The target is a bacterial ACT domain-containing protein.

Target sequence: MKSISIISDDRPGVIAEICELLAAKNVNIETIDAETHQNHGIIILTVDKYDEALNALRNSSFQAVSEDVILIRLEDRPGALAQIAKRFKDADINLKSLRIMKRDGSNSIVALSPDKLGKALELVHDIQIK

Starting binder sequence: SLSAEDKELALNPDGRMELIRRFVERSDTVRDMIYYWERMLHFLDDPTAEIEFFVNNNGSNVYIFVVKGQKFIIVDSGVEVVIYHDGEYIRVPR

Predicted complex (target, then binder):
């Protein structure tokens, strides 16, 4: 199940605005989780109609992110993450997203969403988790 | 790696917004931005630090960088970069 992440100001009514925008497109929110700080927040939601939700948010003022995910394990040291970004660029694969999921002092777990999934899987096969 | 001046800014919580502004000015690519964030988090030796990058629905590059409990959100539209932190923000023209 794909999630959508939304970056917003931490203000009253933001979640209601998102709900109204999605309801106007007949999209039901299945799960919603929010992390808020003093003046900003990240809202993570799943929906019954992923592509319609993403298109609706894309046509709004909200900063929404799609997530297609490859999980890899890297050595947790300076340069390891930047080198992955470079490897994908050199192979003509655009990263739609990159996120450190966990660090334990020796290794990091990284989530990648590439524009060319099949090529990306071949490129990182040796370090892919599962 | 980070210059001595960069390290001085990184060690000061109030200096980190200015350091991120300088990273933005030095960066042309996603790799450049990640390069600087990665160096900063390792210099500060923060095992809880987070780096996230994604392209949002209007094609802007978005970076979320958490270090020493401070969260920075950087939105690069190609025309300007907006850096958000703790209710403040800076606009950096491209």
């Amino acid at each position: 199940m794909k999630s959508i992440s939304i970056i917003s100001d931490d203000r009253p009514g933001v979640i209601a605005e998102i709900c109204e925008l999605l309801a106007a497109k007949n999209v039901n929110i299945e799960t919603i989780d929010a992390e808020t700080h003093q003046n900003h927040g990240i809202i993570i939601l799943t929906v019954d109609k992923y592509d319609e939700a993403l298109n609706a948010l894309r046509n709004s003022s909200f900063q929404a992110v799609s997530e297609d995910v490859i999980l890899i394990r890297l050595e947790d040291r300076p340069g390891a993450l930047a080198q992955i970004a470079k490897r994908f660029k050199d192979a003509d694969i655009n990263l739609k997203s990159l996120r450190i999921m966990k660090r334990d002092g020796s290794n990091s777990i990284v989530a990648l969403s590439p524009d060319k999934l099949g090529k990306a899987l071949e490129l990182v096969h040796d370090i892919q988790i599962k | 790696s980070l210059s001595a001046e960069d390290k001085e800014l990184a060690l000061n919580p109030d200096g980190r917004m200015e350091l991120i502004r300088r990273f933005v000015e030095r960066s042309d690519t996603v790799r450049d931005m990640i390069y600087y964030w990665e160096r900063m988090l390792h210099f500060l030796d923060d095992p809880t630090a987070e780096i996230e990058f994604f392209v949002n629905n209007n094609g802007s590059n978005v970076y979320i960088f958490v270090v020493k409990g401070q969260k920075f959100i950087i939105v690069d539209s190609g025309v300007e970069v907006v850096i958000y932190h703790d209710g403040e923000y800076i606009r950096v023209p491209r």

Every structure and every shift in binding described here comes from computation, and none has been checked by measurement.

What happens if we change the binder's alanine 49, a loop residue grazing target Arg103, to leucine?

Prediction: The mutant scores below the starting design, which remains the running best. No reliable pose emerges, so contacts cannot explain why.

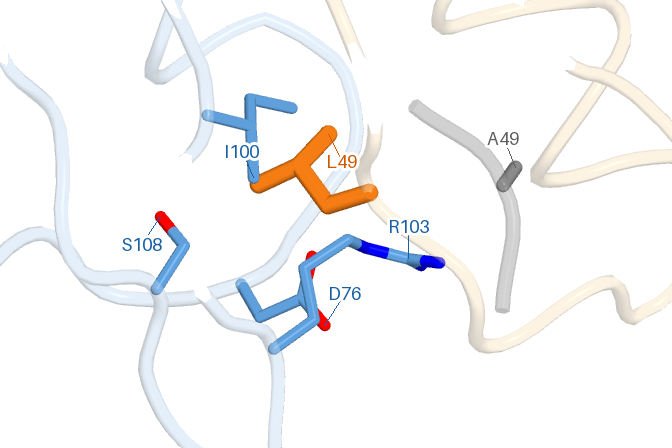
Alanine 49 (gray) to leucine (orange), overlaid on the earlier pose, with target Asp76, Ile100, Arg103 and Ser108 in blue. The close-ups each come from a single predicted structure, whose polar contacts are dashed; a bond that most other predictions lack is treated as absent in the text.

In the binder's third helix, Arg31 rests against target Ala82 and Lys86. What does changing arginine 31 to alanine do?

Prediction: Predicted affinity is higher, and the change is kept. Ala31 meets target Ala85, while binder Thr29 and Tyr35 reach target Lys89 and Ala82, respectively. Removing a long, positive side chain beside Lys86 probably lets the helices settle together.

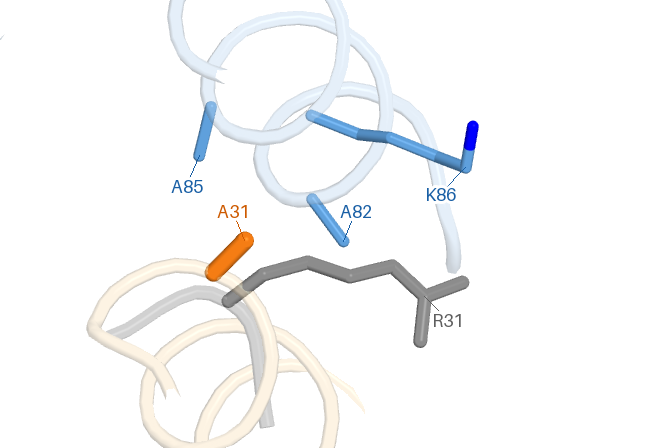
Arginine 31 to alanine, beside target Ala82, Ala85 and Lys86.

On the same helix, binder Tyr35 now touches target Ala82. Does changing tyrosine 35 to phenylalanine matter?

Prediction: The two score about level, and tyrosine stays. Phenylalanine keeps the contact, suggesting that the hydroxyl adds little.

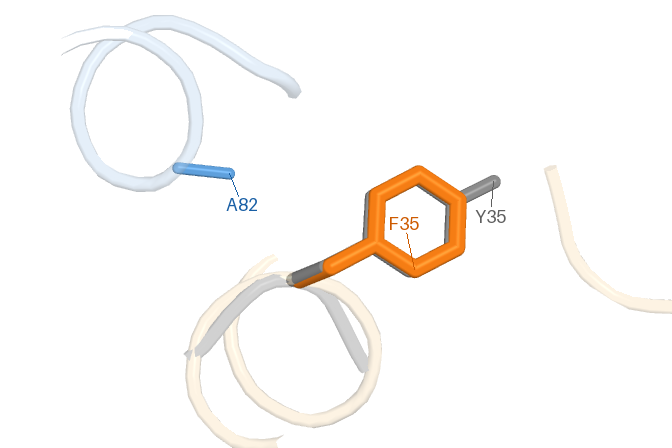
Tyrosine 35 to phenylalanine, with target Ala82.

A turn along, binder Arg39 only brushes Pro78 and Gly79 in a target loop. How does arginine 39 to tyrosine fare?

Prediction: This mutant is superior by the score and becomes the running best. Tyr39 lies against both residues, whose exposed surfaces plausibly suit a flat ring better than a flexible, charged chain.

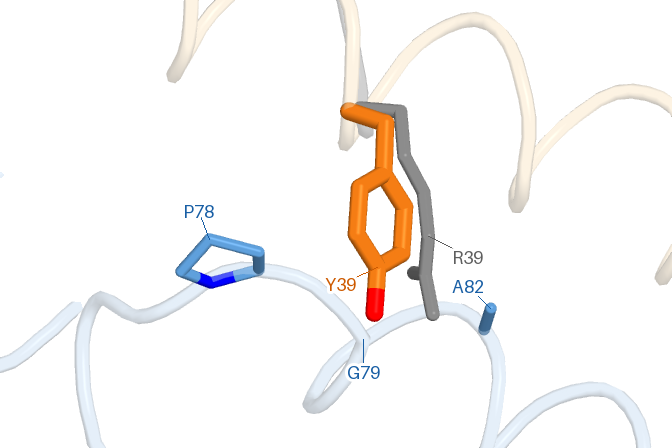
Arginine 39 to tyrosine, near target Pro78, Gly79 and Ala82.

Binder Glu38, also in this helix, hydrogen-bonds to the target backbone from Gly79 through Ala82. What if we change glutamate 38 to leucine?

Prediction: Predicted affinity is far lower, and the mutant cannot be placed with confidence. The carboxylate probably caps the free backbone NH groups where a target helix begins, which leucine cannot do.

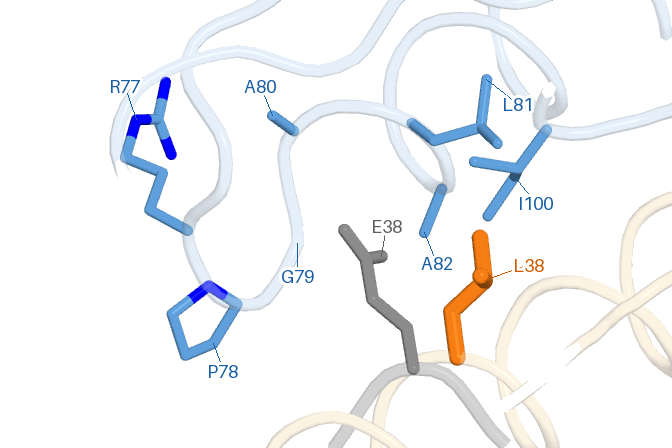
Glutamate 38 to leucine, with target Arg77 through Ala82 and Ile100.

Further along the helix, binder His42 hydrogen-bonds to target Asp76 and leans on Asp76, Arg77 and Pro78. What follows from histidine 42 to glutamine?

Prediction: It scores below the running best. Gln42 retains only Pro78, and the pose shifts, trading contacts elsewhere. The histidine ring may help hold the binder in register with this loop.

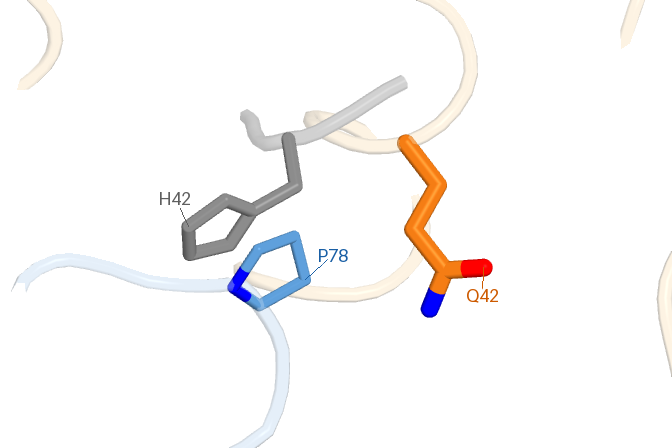
Histidine 42 to glutamine near target Pro78, with the old binder overlaid on the new pose.

In the binder's first strand, Glu52 lies against target Arg99. What would you expect from glutamate 52 to lysine?

Prediction: The mutant is inferior by the score. Lys52 still touches Arg99, but the neighbouring positive charges likely repel.

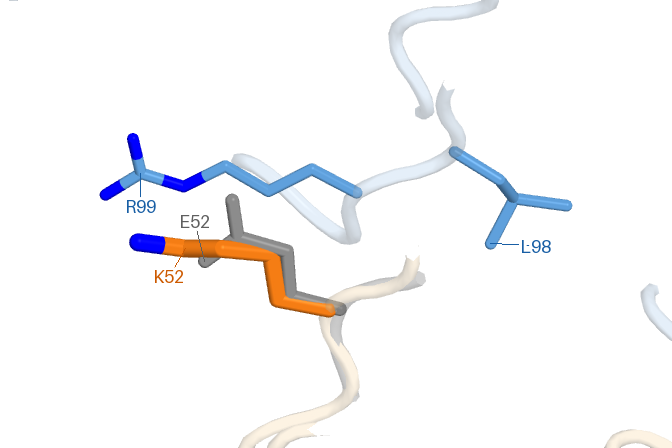
Glutamate 52 to lysine, beside target Leu98 and Arg99.

Back in the helix, binder Ala31 contacts target Ala85 and Lys86. How about alanine 31 to glycine?

Prediction: Predicted affinity is essentially unchanged, and alanine is retained. Gly31 merely skims target Ala82 and Ala85, so the methyl group seems dispensable.

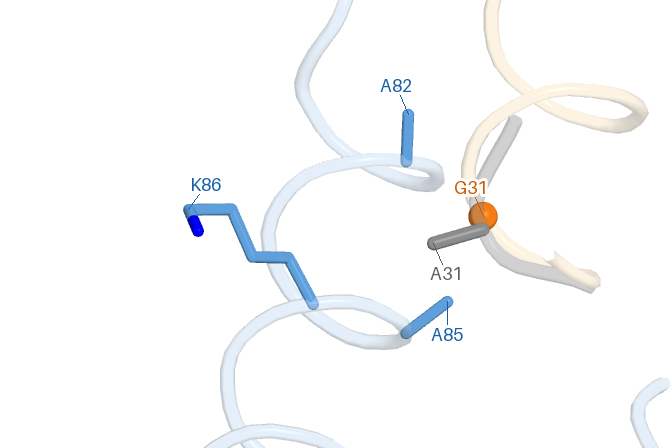
Alanine 31 to glycine, facing target Ala82, Ala85 and Lys86.

Val55, in the binder's strand, pairs its backbone with target Lys96 and also nestles against it. Where does valine 55 to serine rank?

Prediction: Serine scores below valine. The backbone hydrogen bond survives but the packing goes, which suggests that valine's branched, nonpolar side chain makes its own contribution.

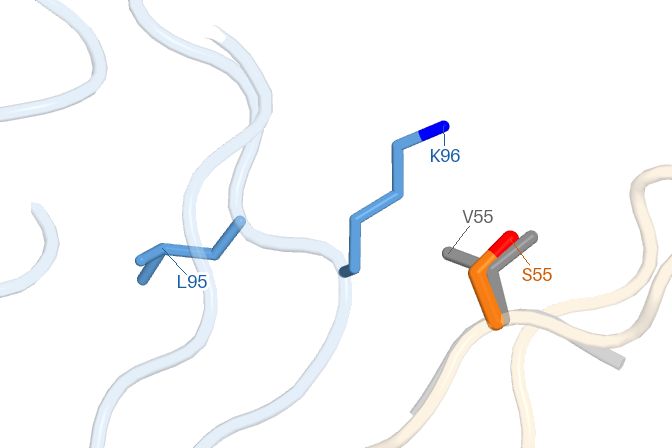
Valine 55 to serine, next to target Leu95 and Lys96.

Return to binder Glu52, the strand neighbour of target Arg99. What comes of glutamate 52 to proline?

Prediction: The mutant falls far below the running best. Pro52 hardly reaches target Leu98, and the losses nearby include the backbone hydrogen bond from binder Ile51 to target Ile100. Proline's constrained backbone probably distorts the strand pairing.

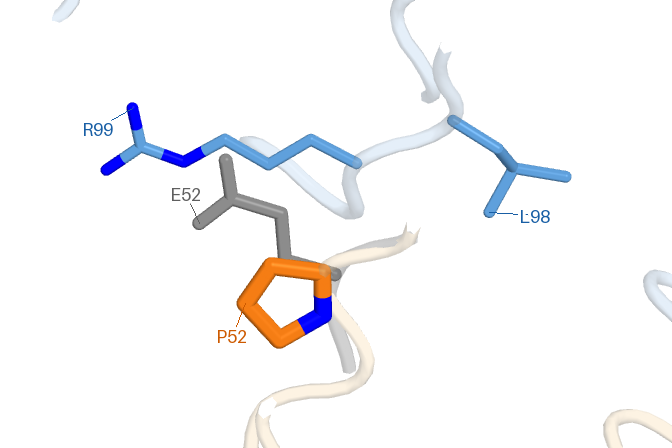
Glutamate 52 to proline, with target Leu98 and Arg99.

Next in the strand, binder Phe53 covers target Leu95, Ser97 and Leu98, and shares a backbone hydrogen bond with Leu98. How does phenylalanine 53 to leucine compare?

Prediction: Expected affinity is lower. Leu53 keeps its bond and packing with Leu98 but loses Leu95 and Ser97, apparently being too small to span this patch.

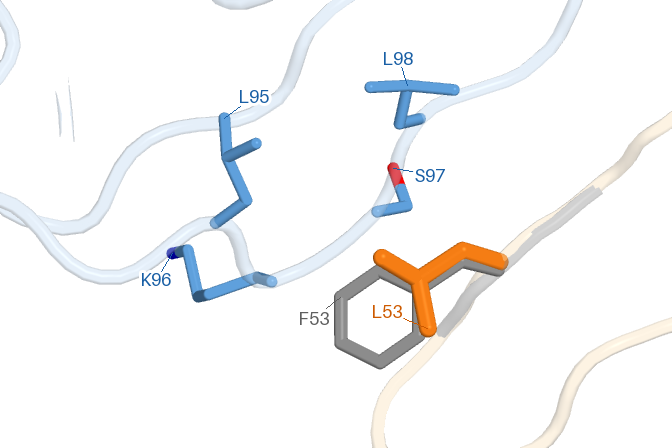
Phenylalanine 53 to leucine, along target Leu95 through Leu98.

Binder Leu41, in the helix, and Thr48, in a loop, each graze target Arg103. What if we combine leucine 41 to methionine with threonine 48 to aspartate?

Prediction: The pair scores above the running best, and both changes carry forward. Met41 settles against target Ile100 and Arg103, Asp48 still only grazes Arg103, and binder Ile34 loses target Ala82. Methionine's reach or aspartate's charge could be responsible, but neither is tested alone.

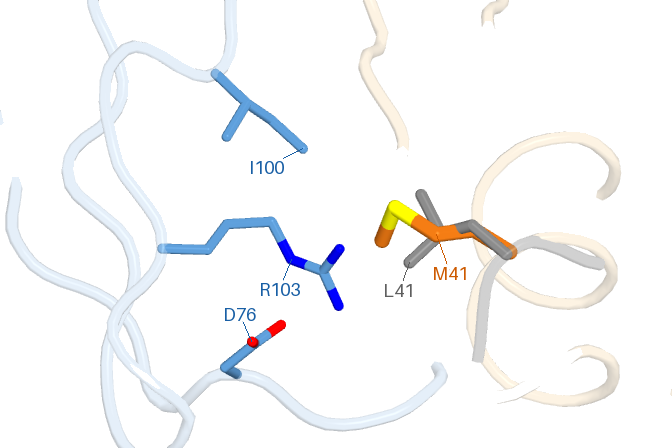
Leucine 41 to methionine, among target Asp76, Ile100 and Arg103.

With binder Phe53 still spanning target Leu95, Ser97 and Leu98, what does phenylalanine 53 to threonine do?

Prediction: By the score, threonine is inferior. It holds on to Leu98 alone, and binder Val55 loses its packing against target Lys96. Threonine generally suits strands, but that seems not to make up for the missing ring.

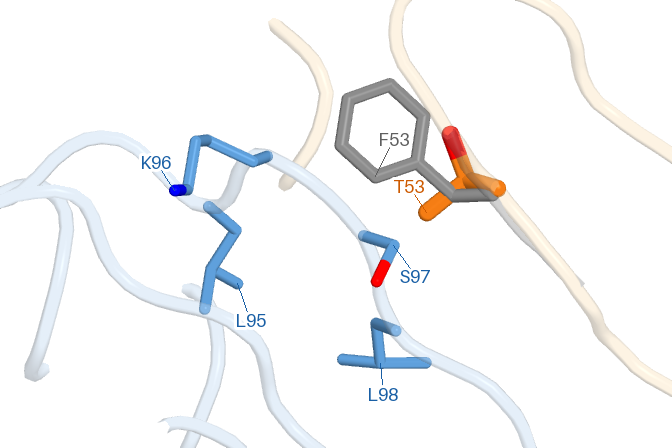
Phenylalanine 53 to threonine, opposite target Leu95 through Leu98.

Binder Glu38 bonds to the start of the target helix, and binder Glu52 adjoins target Arg99. How do glutamate 38 to glycine and glutamate 52 to aspartate fare together?

Prediction: Modelled affinity is far lower. Gly38 makes none of the old hydrogen bonds and the pose moves, while Asp52 still meets Arg99. Losing the helix cap is the likelier cause, though the changes are not separated.

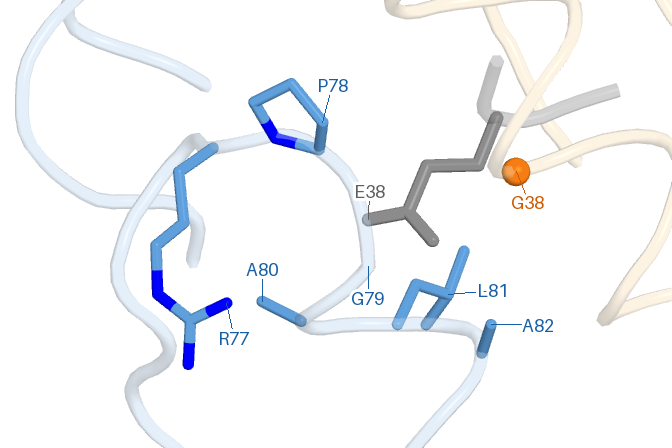
Glutamate 38 to glycine, with target Arg77 through Ala82.

Binder Ala31 touches target Ala85 and Lys86, while binder Phe53 lies over target Leu95, Ser97 and Leu98. What about alanine 31 to isoleucine with phenylalanine 53 to arginine?

Prediction: This mutant is far inferior by the score. Ile31 adds target Lys89, but binder Thr29, Tyr35 and Tyr39 lose contacts. Arg53 hydrogen-bonds to the target backbone at Leu95 and Leu98, yet lacks the ring's packing. Crowding at position 31, charge at position 53, or both may be responsible.

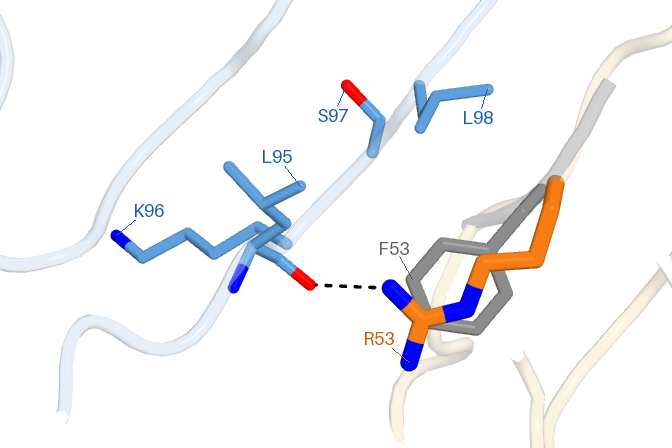
Phenylalanine 53 to arginine, beside target Leu95 through Leu98.

Consider binder Glu38 again, with its hydrogen bonds to target Gly79 through Ala82. What results from glutamate 38 to aspartate?

Prediction: Predicted affinity is higher, giving a new running best. Asp38 keeps those bonds, and its packing moves from target Pro78 to Ala82 while retaining Gly79 and Leu81. The shorter side chain may supply the same cap with less flexibility to give up.

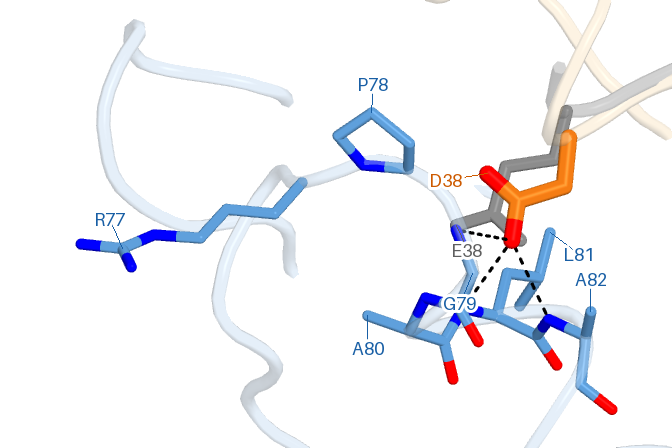
Glutamate 38 to aspartate, with target Arg77 through Ala82.

Its helix neighbour, binder Tyr39, sits on target Pro78 and Gly79. What happens with tyrosine 39 to glutamate?

Prediction: Glutamate scores far below tyrosine. Glu39 scarcely contacts Gly79, and binder Asp38 loses its hydrogen bonds to target Ala80 and Leu81. The ring may steady the cap, or an adjacent negative charge may disturb it.

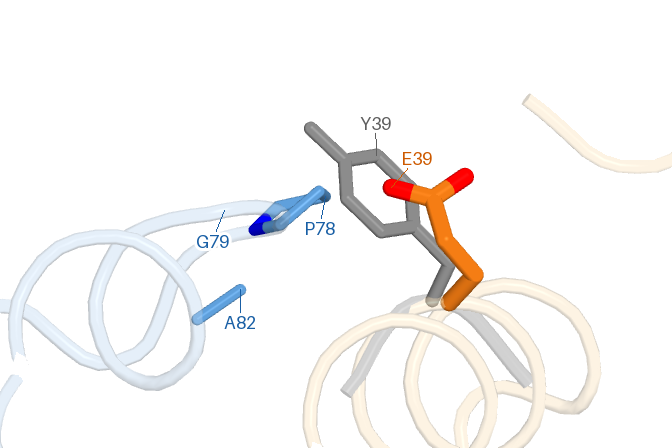
Tyrosine 39 to glutamate, near target Pro78, Gly79 and Ala82.

On the strand, binder Phe54 rests on target Ser97. How does phenylalanine 54 to tyrosine turn out?

Prediction: The score is comparable, so phenylalanine stays. Tyr54 keeps Ser97, with no apparent benefit from its hydroxyl, while binder Ile51 loses contact with target Leu81.

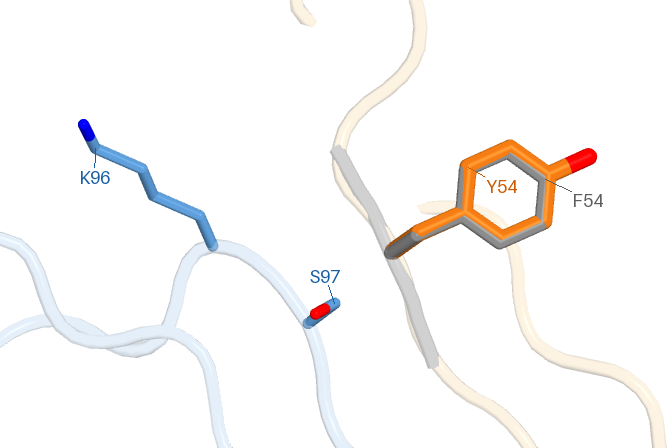
Phenylalanine 54 to tyrosine, beside target Lys96 and Ser97.

The best design overall combines arginine 31 to alanine, glutamate 38 to aspartate, arginine 39 to tyrosine, leucine 41 to methionine and threonine 48 to aspartate. Its predicted affinity is far higher than the starting design's, and its interface is modelled with confidence.

Final binder sequence: SLSAEDKELALNPDGRMELIRRFVERSDTVADMIYYWDYMMHFLDDPDAEIEFFVNNNGSNVYIFVVKGQKFIIVDSGVEVVIYHDGEYIRVPR

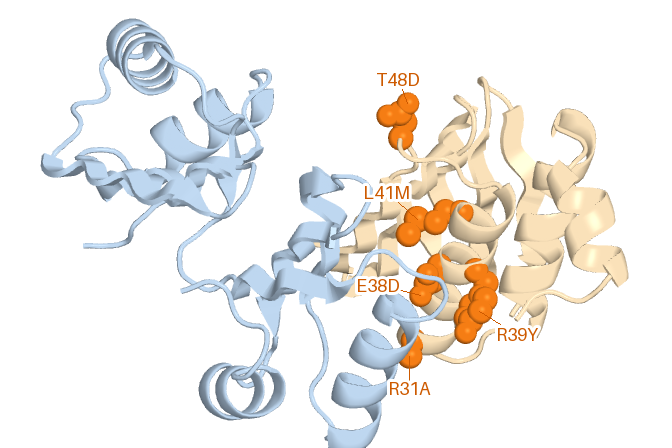
The final complex, with the target pale blue, the binder pale orange and side chains that differ from the start as orange spheres.

So what does this target want? On the binder's helix, the predictions favor a carboxylate at position 38, preferably aspartate, to cap the target helix. Around it they favor tyrosine at 39 and histidine at 42 against the target loop, a small residue at 31, and methionine at 41 together with aspartate at loop position 48.

They also favor a binder strand whose backbone pairs with the target through positions 51, 53 and 55, carrying glutamate at 52 opposite target Arg99, phenylalanine at 53 and valine at 55. Binder positions 35 and 54 accept either phenylalanine or tyrosine. The predictions argue against removing the carboxylate at 38, placing glutamate at 39, putting lysine or proline at 52, or trading the nonpolar bulk at 53 and 55 for smaller or polar side chains.